User: The target is thioredoxin from Planococcaceae.

Target sequence: MEEWSIDQWNKERTNTEQTALFVYTTMCGTCQVAEKMLAIIQTMRPNLRIGKINVQFASQLVEQYKIESVPCLLVEKQGNMEQKLYAFQSVPYLLEIFDKKTLT

Starting minibinder sequence: SRLKKKLKEYGKNAKAAQRVINAIAKESEEGEKEAEMLLGELIEAFALILEKELGKKAAESFRKKAKEDKDISDPEVFEEVFLEVAEEHLNN

Modelled complex:
Amino acid sequence: MEEWSIDQWNKERTNTEQTALFVYTTMCGTCQVAEKMLAIIQTMRPNLRIGKINVQFASQLVEQYKIESVPCLLVEKQGNMEQKLYAFQSVPYLLEIFDKKTLT
Amino acid sequence: SRLKKKLKEYGKNAKAAQRVINAIAKESEEGEKEAEMLLGELIEAFALILEKELGKKAAESFRKKAKEDKDISDPEVFEEVFLEVAEEHLNN
């Protein structure tokens, strides 16, 4: 999973059909497990662009998206916020988040 | 058919996902425990795909066969079991 800057996140979310950003911190066991789940998701959904950013470099995003804790996953479809998620319950649960129909 | 092509792509993705789980297992003893949990989650994820495409009977068949197969952690076996169940239920 590639480390992204805020600028990279904004580029990806506007230029990609489906994009997610994983917000994490170091020395975080739940973040490590969540990242492994997302690695599996990425192999199952090759068109899904997933990046990661350390929360200490993401203060602008924390305020913009009102991020309350880490790990956090921001999910966007065609540049529109779909979900902000804190509970990485399971791989099936995460797949449903990405497979959820967008109201257009 | 588009459904048959879609199921074949899911099979390839299943193999790739199981390879990731196996790589995690090789990292450490903690990785082996995580891989065991993630295998169970992967089985459920692909059962839900089968349920969506082919119905509850296909999903339950896959859950049973995957849990009973002692070689299910082999990526080729995982794909083979998925495709076998998909083919058995494709026209049902």

Model: All structures and binding outcomes here are computed predictions, not assay measurements.

User: What does the binder edit L38→V, in helix 2, do?

Model: The modelled interaction gets much weaker. L38 rests against the target's I40, and with valine there the binder cannot be placed reliably. Valine is shorter and branches next to the backbone, so it may fit this hydrophobic spot poorly or unsettle the helix. The starting design remains the running best.

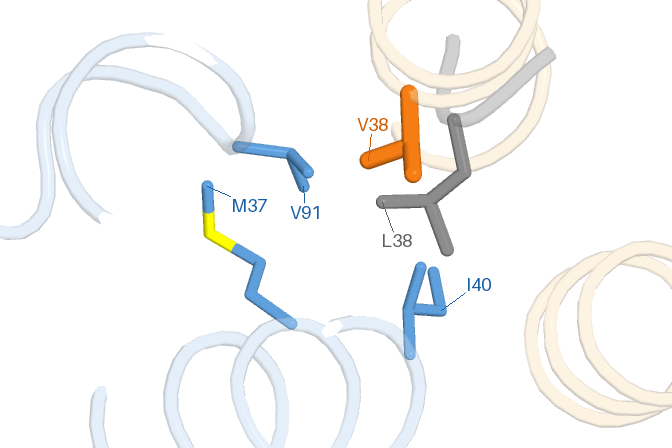
L38→V, with the old side chain in gray, the new one in orange, and target residues M37, I40 and V91 in blue. These views use one predicted model apiece and draw its polar contacts as dashes; the description keeps to bonds found in a majority of the models.

User: What about E41→Q, in the same helix?

Model: The modelled interaction gets stronger, and the edit is kept. Both residues lie against the target's S90 and V91 and hydrogen-bond to the V91 backbone. The contacts don't explain the gain, though a neutral amide may be easier to bury here than a charged carboxylate.

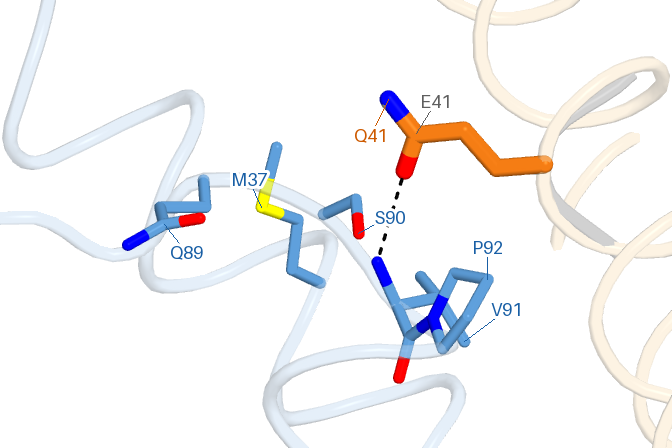
E41→Q beside target residues M37, Q89, S90, V91 and P92.

User: And the same swap earlier in helix 2, E34→Q?

Model: The modelled interaction is about the same. A salt bridge to the target's K36 becomes a hydrogen bond, and the side chains stay in contact, so one polar link seems to substitute for the other. The running best keeps E34.

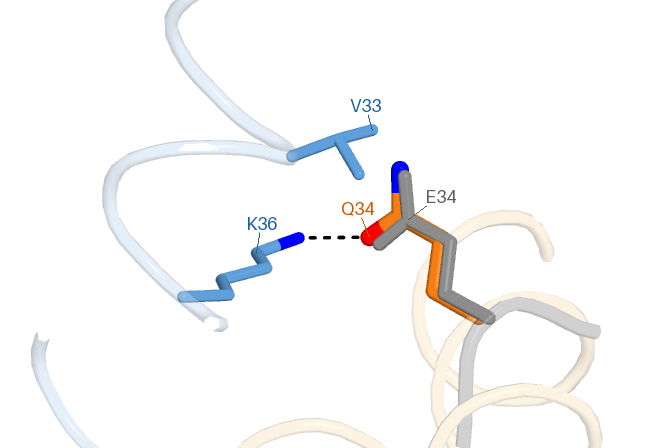
E34→Q with target residues V33 and K36.

User: How does Q41→E + E44→H + I49→L, all in helix 2, fare?

Model: This trial makes the modelled interaction far weaker and is dropped. Beforehand, Q41 bonds to the target's V91 backbone, E44 leans on its P92, and I49 grazes its M44. Afterwards, no dependable arrangement emerges. Restoring E41 undoes an earlier gain, but the starting design docks with it, so the other edits probably contribute.

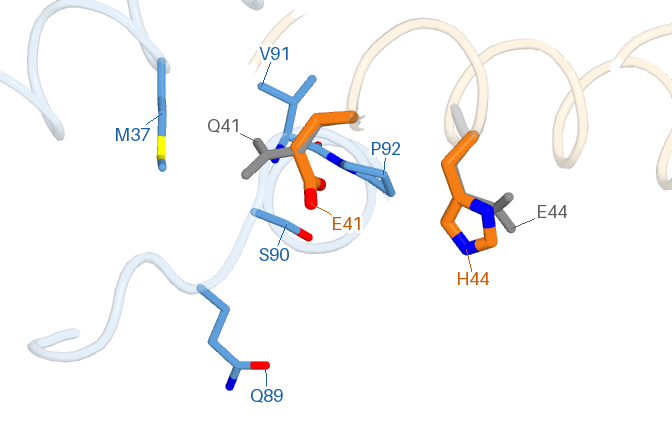
Q41→E + E44→H laid onto the earlier design's pose, near target residues S90, V91 and P92.

User: What happens with E34→Q + K70→P?

Model: The modelled interaction holds roughly level, and neither edit is kept. Q34 again replaces the salt bridge to the target's K36 with a hydrogen bond. Binder position 70 has no lasting target contact either way, and its loop apparently tolerates proline.

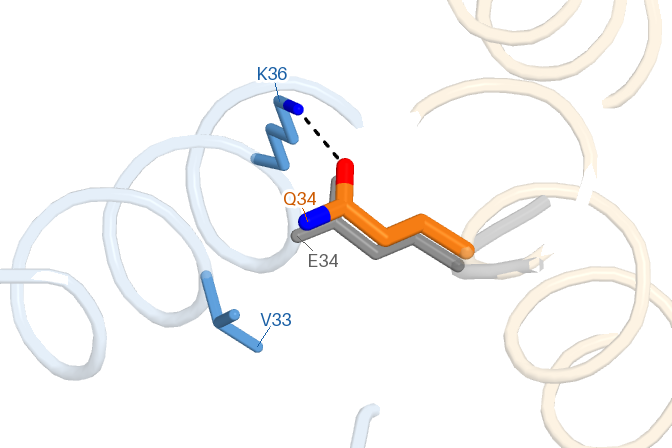
E34→Q near target residues V33 and K36.

User: What about Y10→E + A17→G in helix 1, together with I49→V?

Model: The modelled interaction becomes much stronger, and all three edits enter the running best. Where Y10 only brushes the target's R45, E10 forms a salt bridge with it. A17 lightly touches the target's I40, T43 and M44, while G17 grazes just I40 and M44. V49 loses the faint contact I49 has with M44, and the binder's Q41 now also meets the target's P92. The new charge pair is a plausible cause, but the trial does not isolate it.

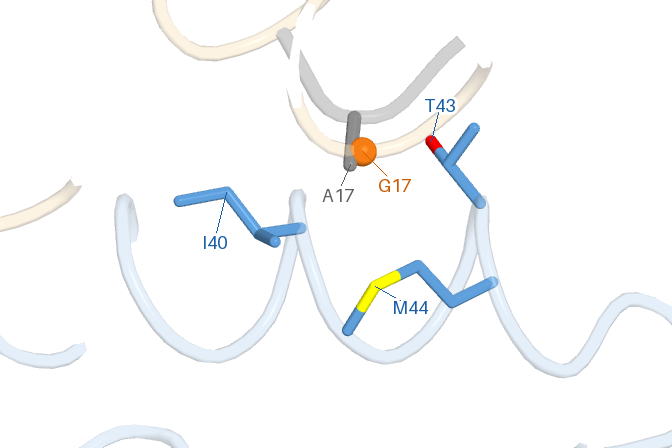
A17→G with target residues I40, T43 and M44.

User: What does K4→R do in helix 1?

Model: It leaves the modelled interaction essentially unchanged. Both side chains are positive and neither engages the target consistently. K4 stays.

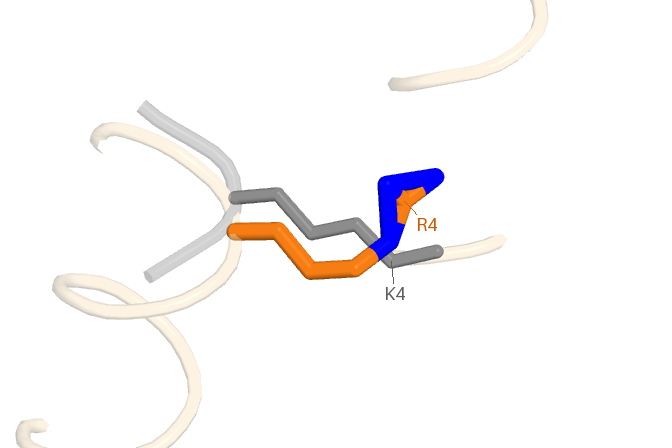
K4→R, with no target residue close enough to draw.

User: And L7→I + I24→V, also in helix 1?

Model: The modelled interaction gets weaker, so both are discarded. Position 7 makes no regular target contact in either form. V24 sits against the target's K36 as I24 does, and the binder's E27 even gains a salt bridge to K36. These contacts don't account for the loss.

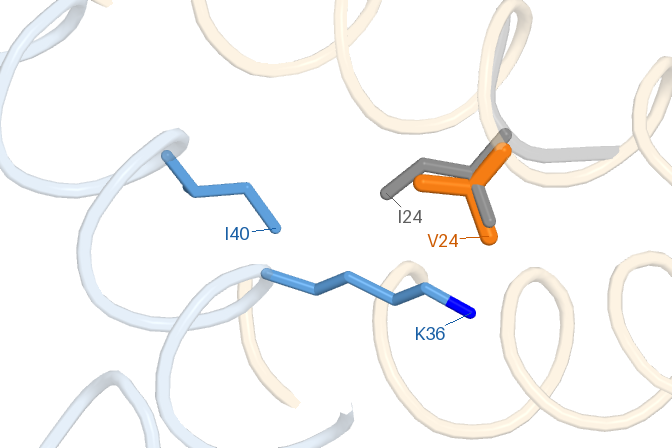
I24→V beside target residues K36 and I40.

User: How does E34→Q behave on the current running best?

Model: Once more, the modelled interaction hardly moves. Q34 hydrogen-bonds to the target's K36, giving up both the salt bridge and the close packing, while the binder's V20 picks up contact with the target's A39. E34 is retained, though its charge appears dispensable.

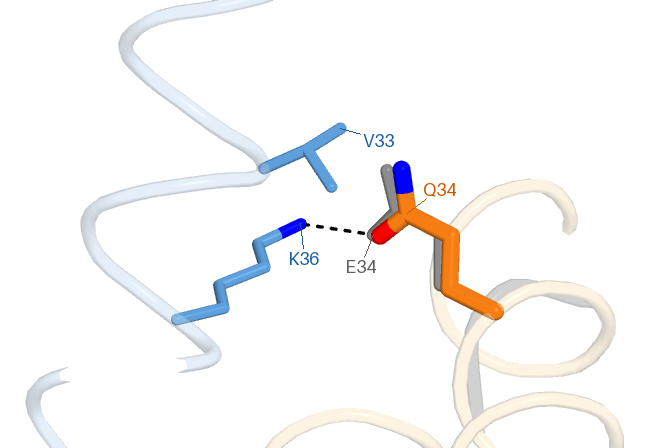
E34→Q alongside target residues V33 and K36.

User: What comes of A16→G + Q41→E + A45→L, spanning helices 1 and 2?

Model: A much weaker modelled interaction, and nothing is carried forward. In the running best, A16 skims the target's T43, Q41 covers its S90 to P92 stretch, and A45 sits against P92. The variant has no trustworthy placement. Leucine may be too bulky for alanine's space, and E41 is already disfavored, but the effects cannot be separated.

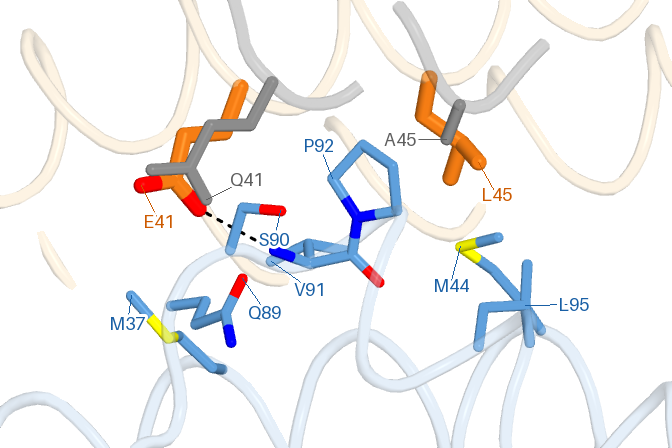
Q41→E + A45→L with target residues including M44, S90, V91, P92 and L95.

User: What about E10→K + Q41→N + F46→I?

Model: The modelled interaction gets far weaker, and the running best stands. With no reliable complex, only the old contacts offer clues. Lysine puts a positive charge where E10 pairs with the target's R45, asparagine may be too short for Q41's bond to the target's V91 backbone, and isoleucine replaces a helix 2 ring that rests on the target's M44. Any of these could matter.

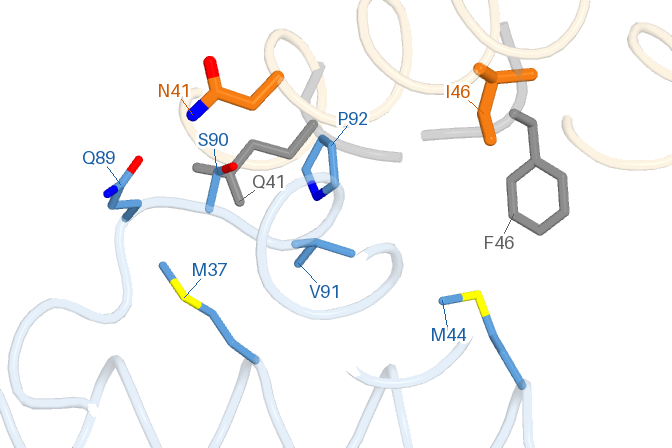
Q41→N + F46→I laid onto the earlier design's pose, near target residues M44, S90, V91 and P92.

User: What does K33→R do in helix 2?

Model: There is no real change in the modelled interaction. The charge is conserved and neither residue holds a contact with the target, so the running best stays as it is.

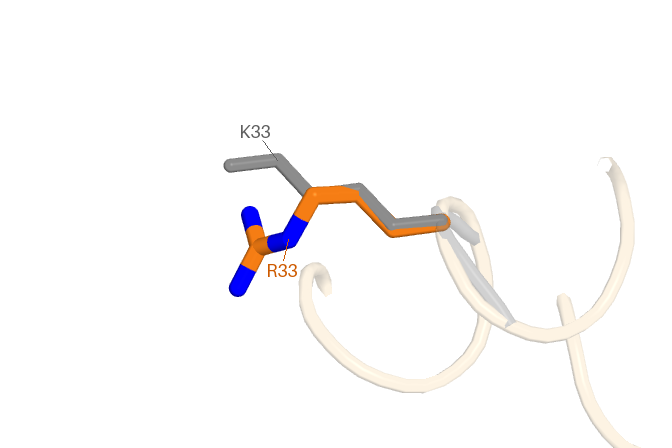
K33→R, with no target residue near enough to show.

User: And K33→R + F46→S?

Model: The modelled interaction gets stronger, and this becomes the running best. R33 still makes no lasting target contact and is neutral alone, which points to F46→S. Serine only grazes the target's M44, where phenylalanine presses against it, but contacts also shift along helix 1. The binder's N13 gains the target's P46, A16 settles against the target's T43, and G17 makes a backbone hydrogen bond to T43. Meanwhile, the binder's V20 lets go of I40 and T43. Removing the ring may let helix 1 seat more favorably.

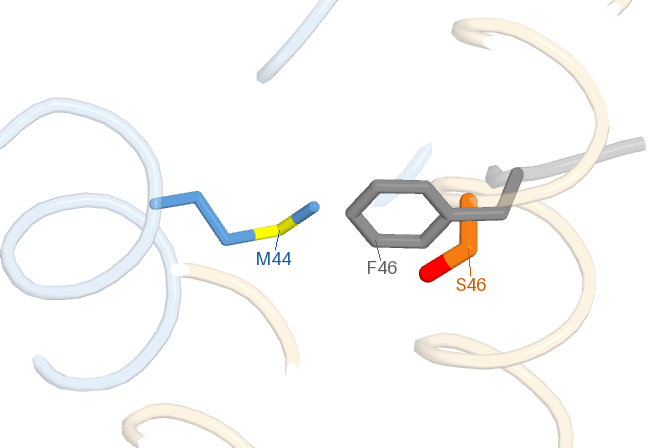
F46→S beside target residue M44.

User: What happens with S46→M?

Model: The modelled interaction turns weaker, so S46 stays. Methionine touches the target's M44 as lightly as serine does, but the helix 1 changes reverse: N13, A16 and G17 lose their new contacts, and V20 returns to the target's I40 and T43. This supports the idea that bulk at position 46 affects how the neighboring helix sits.

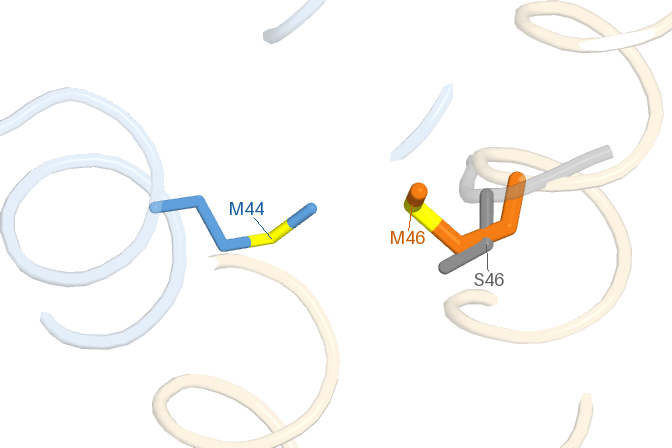
S46→M beside target residue M44.

User: How does E34→V + Q41→Y fare?

Model: The pair makes the modelled interaction much weaker and is rejected. V34 loses the salt bridge to the target's K36 and scarcely reaches it. Y41 keeps contact with the target's S90, V91 and P92 and adds M37, but hydrogen-bonds to the backbone of Q89 instead of V91. Extra contact seems a poor trade for the original polar links, although either edit could be responsible.

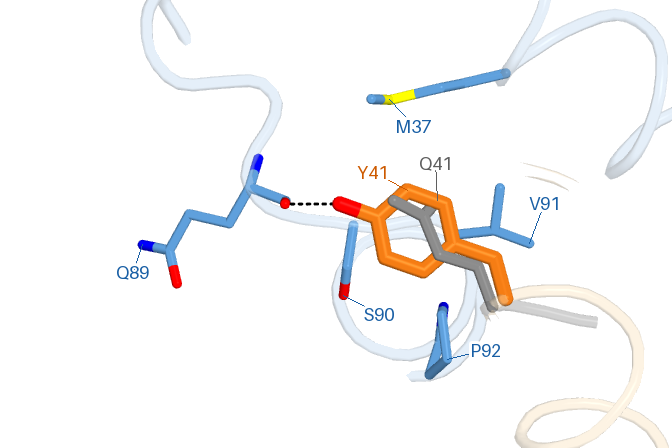
Q41→Y among target residues M37, Q89, S90, V91 and P92.

User: What about M37→I in the binder's helix 2?

Model: The modelled interaction stays about level. Methionine's glancing contact with the target's V33 disappears with isoleucine, suggesting that it contributes little. The edit is not kept.

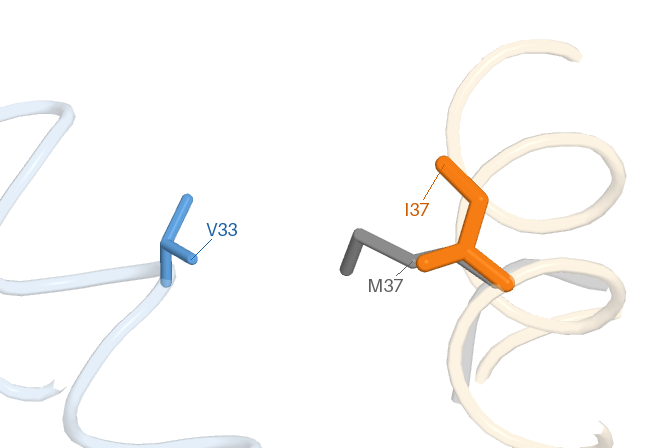
The binder's M37→I near target residue V33.

User: And I24→L + L38→I + L48→M?

Model: The modelled interaction comes out far weaker, and none is adopted. Positions 24 and 38 still meet the target's K36 and I40, respectively, and M48 in helix 2 keeps leucine's contact with the target's P92 while adding E96. The binder's V20 regains I40, and A16 loses its hold on the target's T43. Isoleucine branches near the backbone, as valine does, so the L38→V result makes position 38 a suspect, though an unproven one.

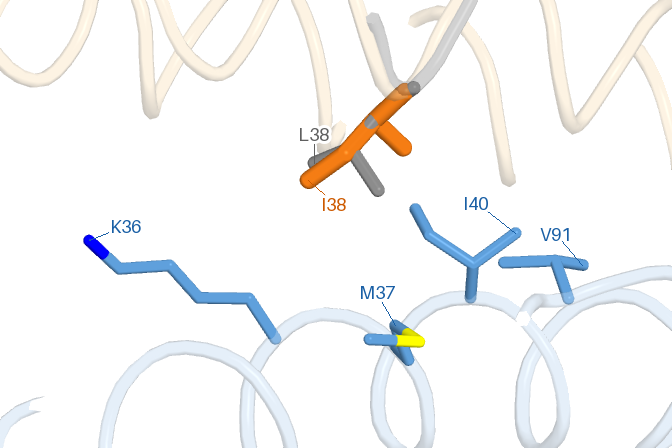
L38→I with target residues K36, M37, I40 and V91.

User: Which design is best overall?

Model: It is the one carrying Y10→E + A17→G + K33→R + E41→Q + F46→S + I49→V. Its modelled interaction is much stronger than the starting design's, and its interface is predicted with confidence.

Final sequence: SRLKKKLKEEGKNAKAGQRVINAIAKESEEGEREAEMLLGQLIEASALVLEKELGKKAAESFRKKAKEDKDISDPEVFEEVFLEVAEEHLNN

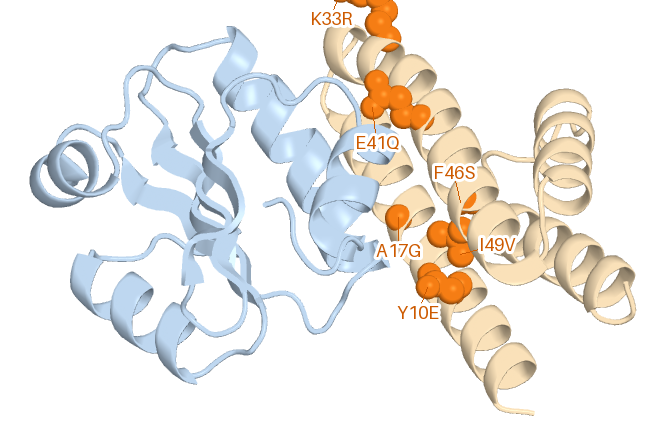
The whole final complex, with the target in pale blue, the binder in pale orange, and side chains that differ from the start as orange spheres.

User: What does this target want from a binder?

Model: The predictions favor two helices that cover the target's I40, M44 and P92 with mostly hydrophobic side chains. The binder's I21 and L38 meet I40, L42 and A45 meet M44, and E44, A45 and L48 meet P92. Leucine is clearly preferred to valine at 38, while the others are not tested individually.

Around that patch, they favor matched polar groups: glutamine at 41 for the target's V91 backbone, glutamate or glutamine at 34 for its K36, which the binder's I24 also contacts, and probably glutamate at 10 for its R45. A small residue at 46 appears to let the binder's N13, A16 and G17 settle against the target's T43, M44 and P46.

The predictions argue against valine at 38, glutamate at 41, and phenylalanine or methionine at 46. Lysine at 10, replacements for I24, valine at 34, isoleucine at 38, asparagine or tyrosine at 41, and leucine at 45 also deserve caution, though they appear only in combined edits. Conservative swaps at 4, 33 and 37 make little predicted difference.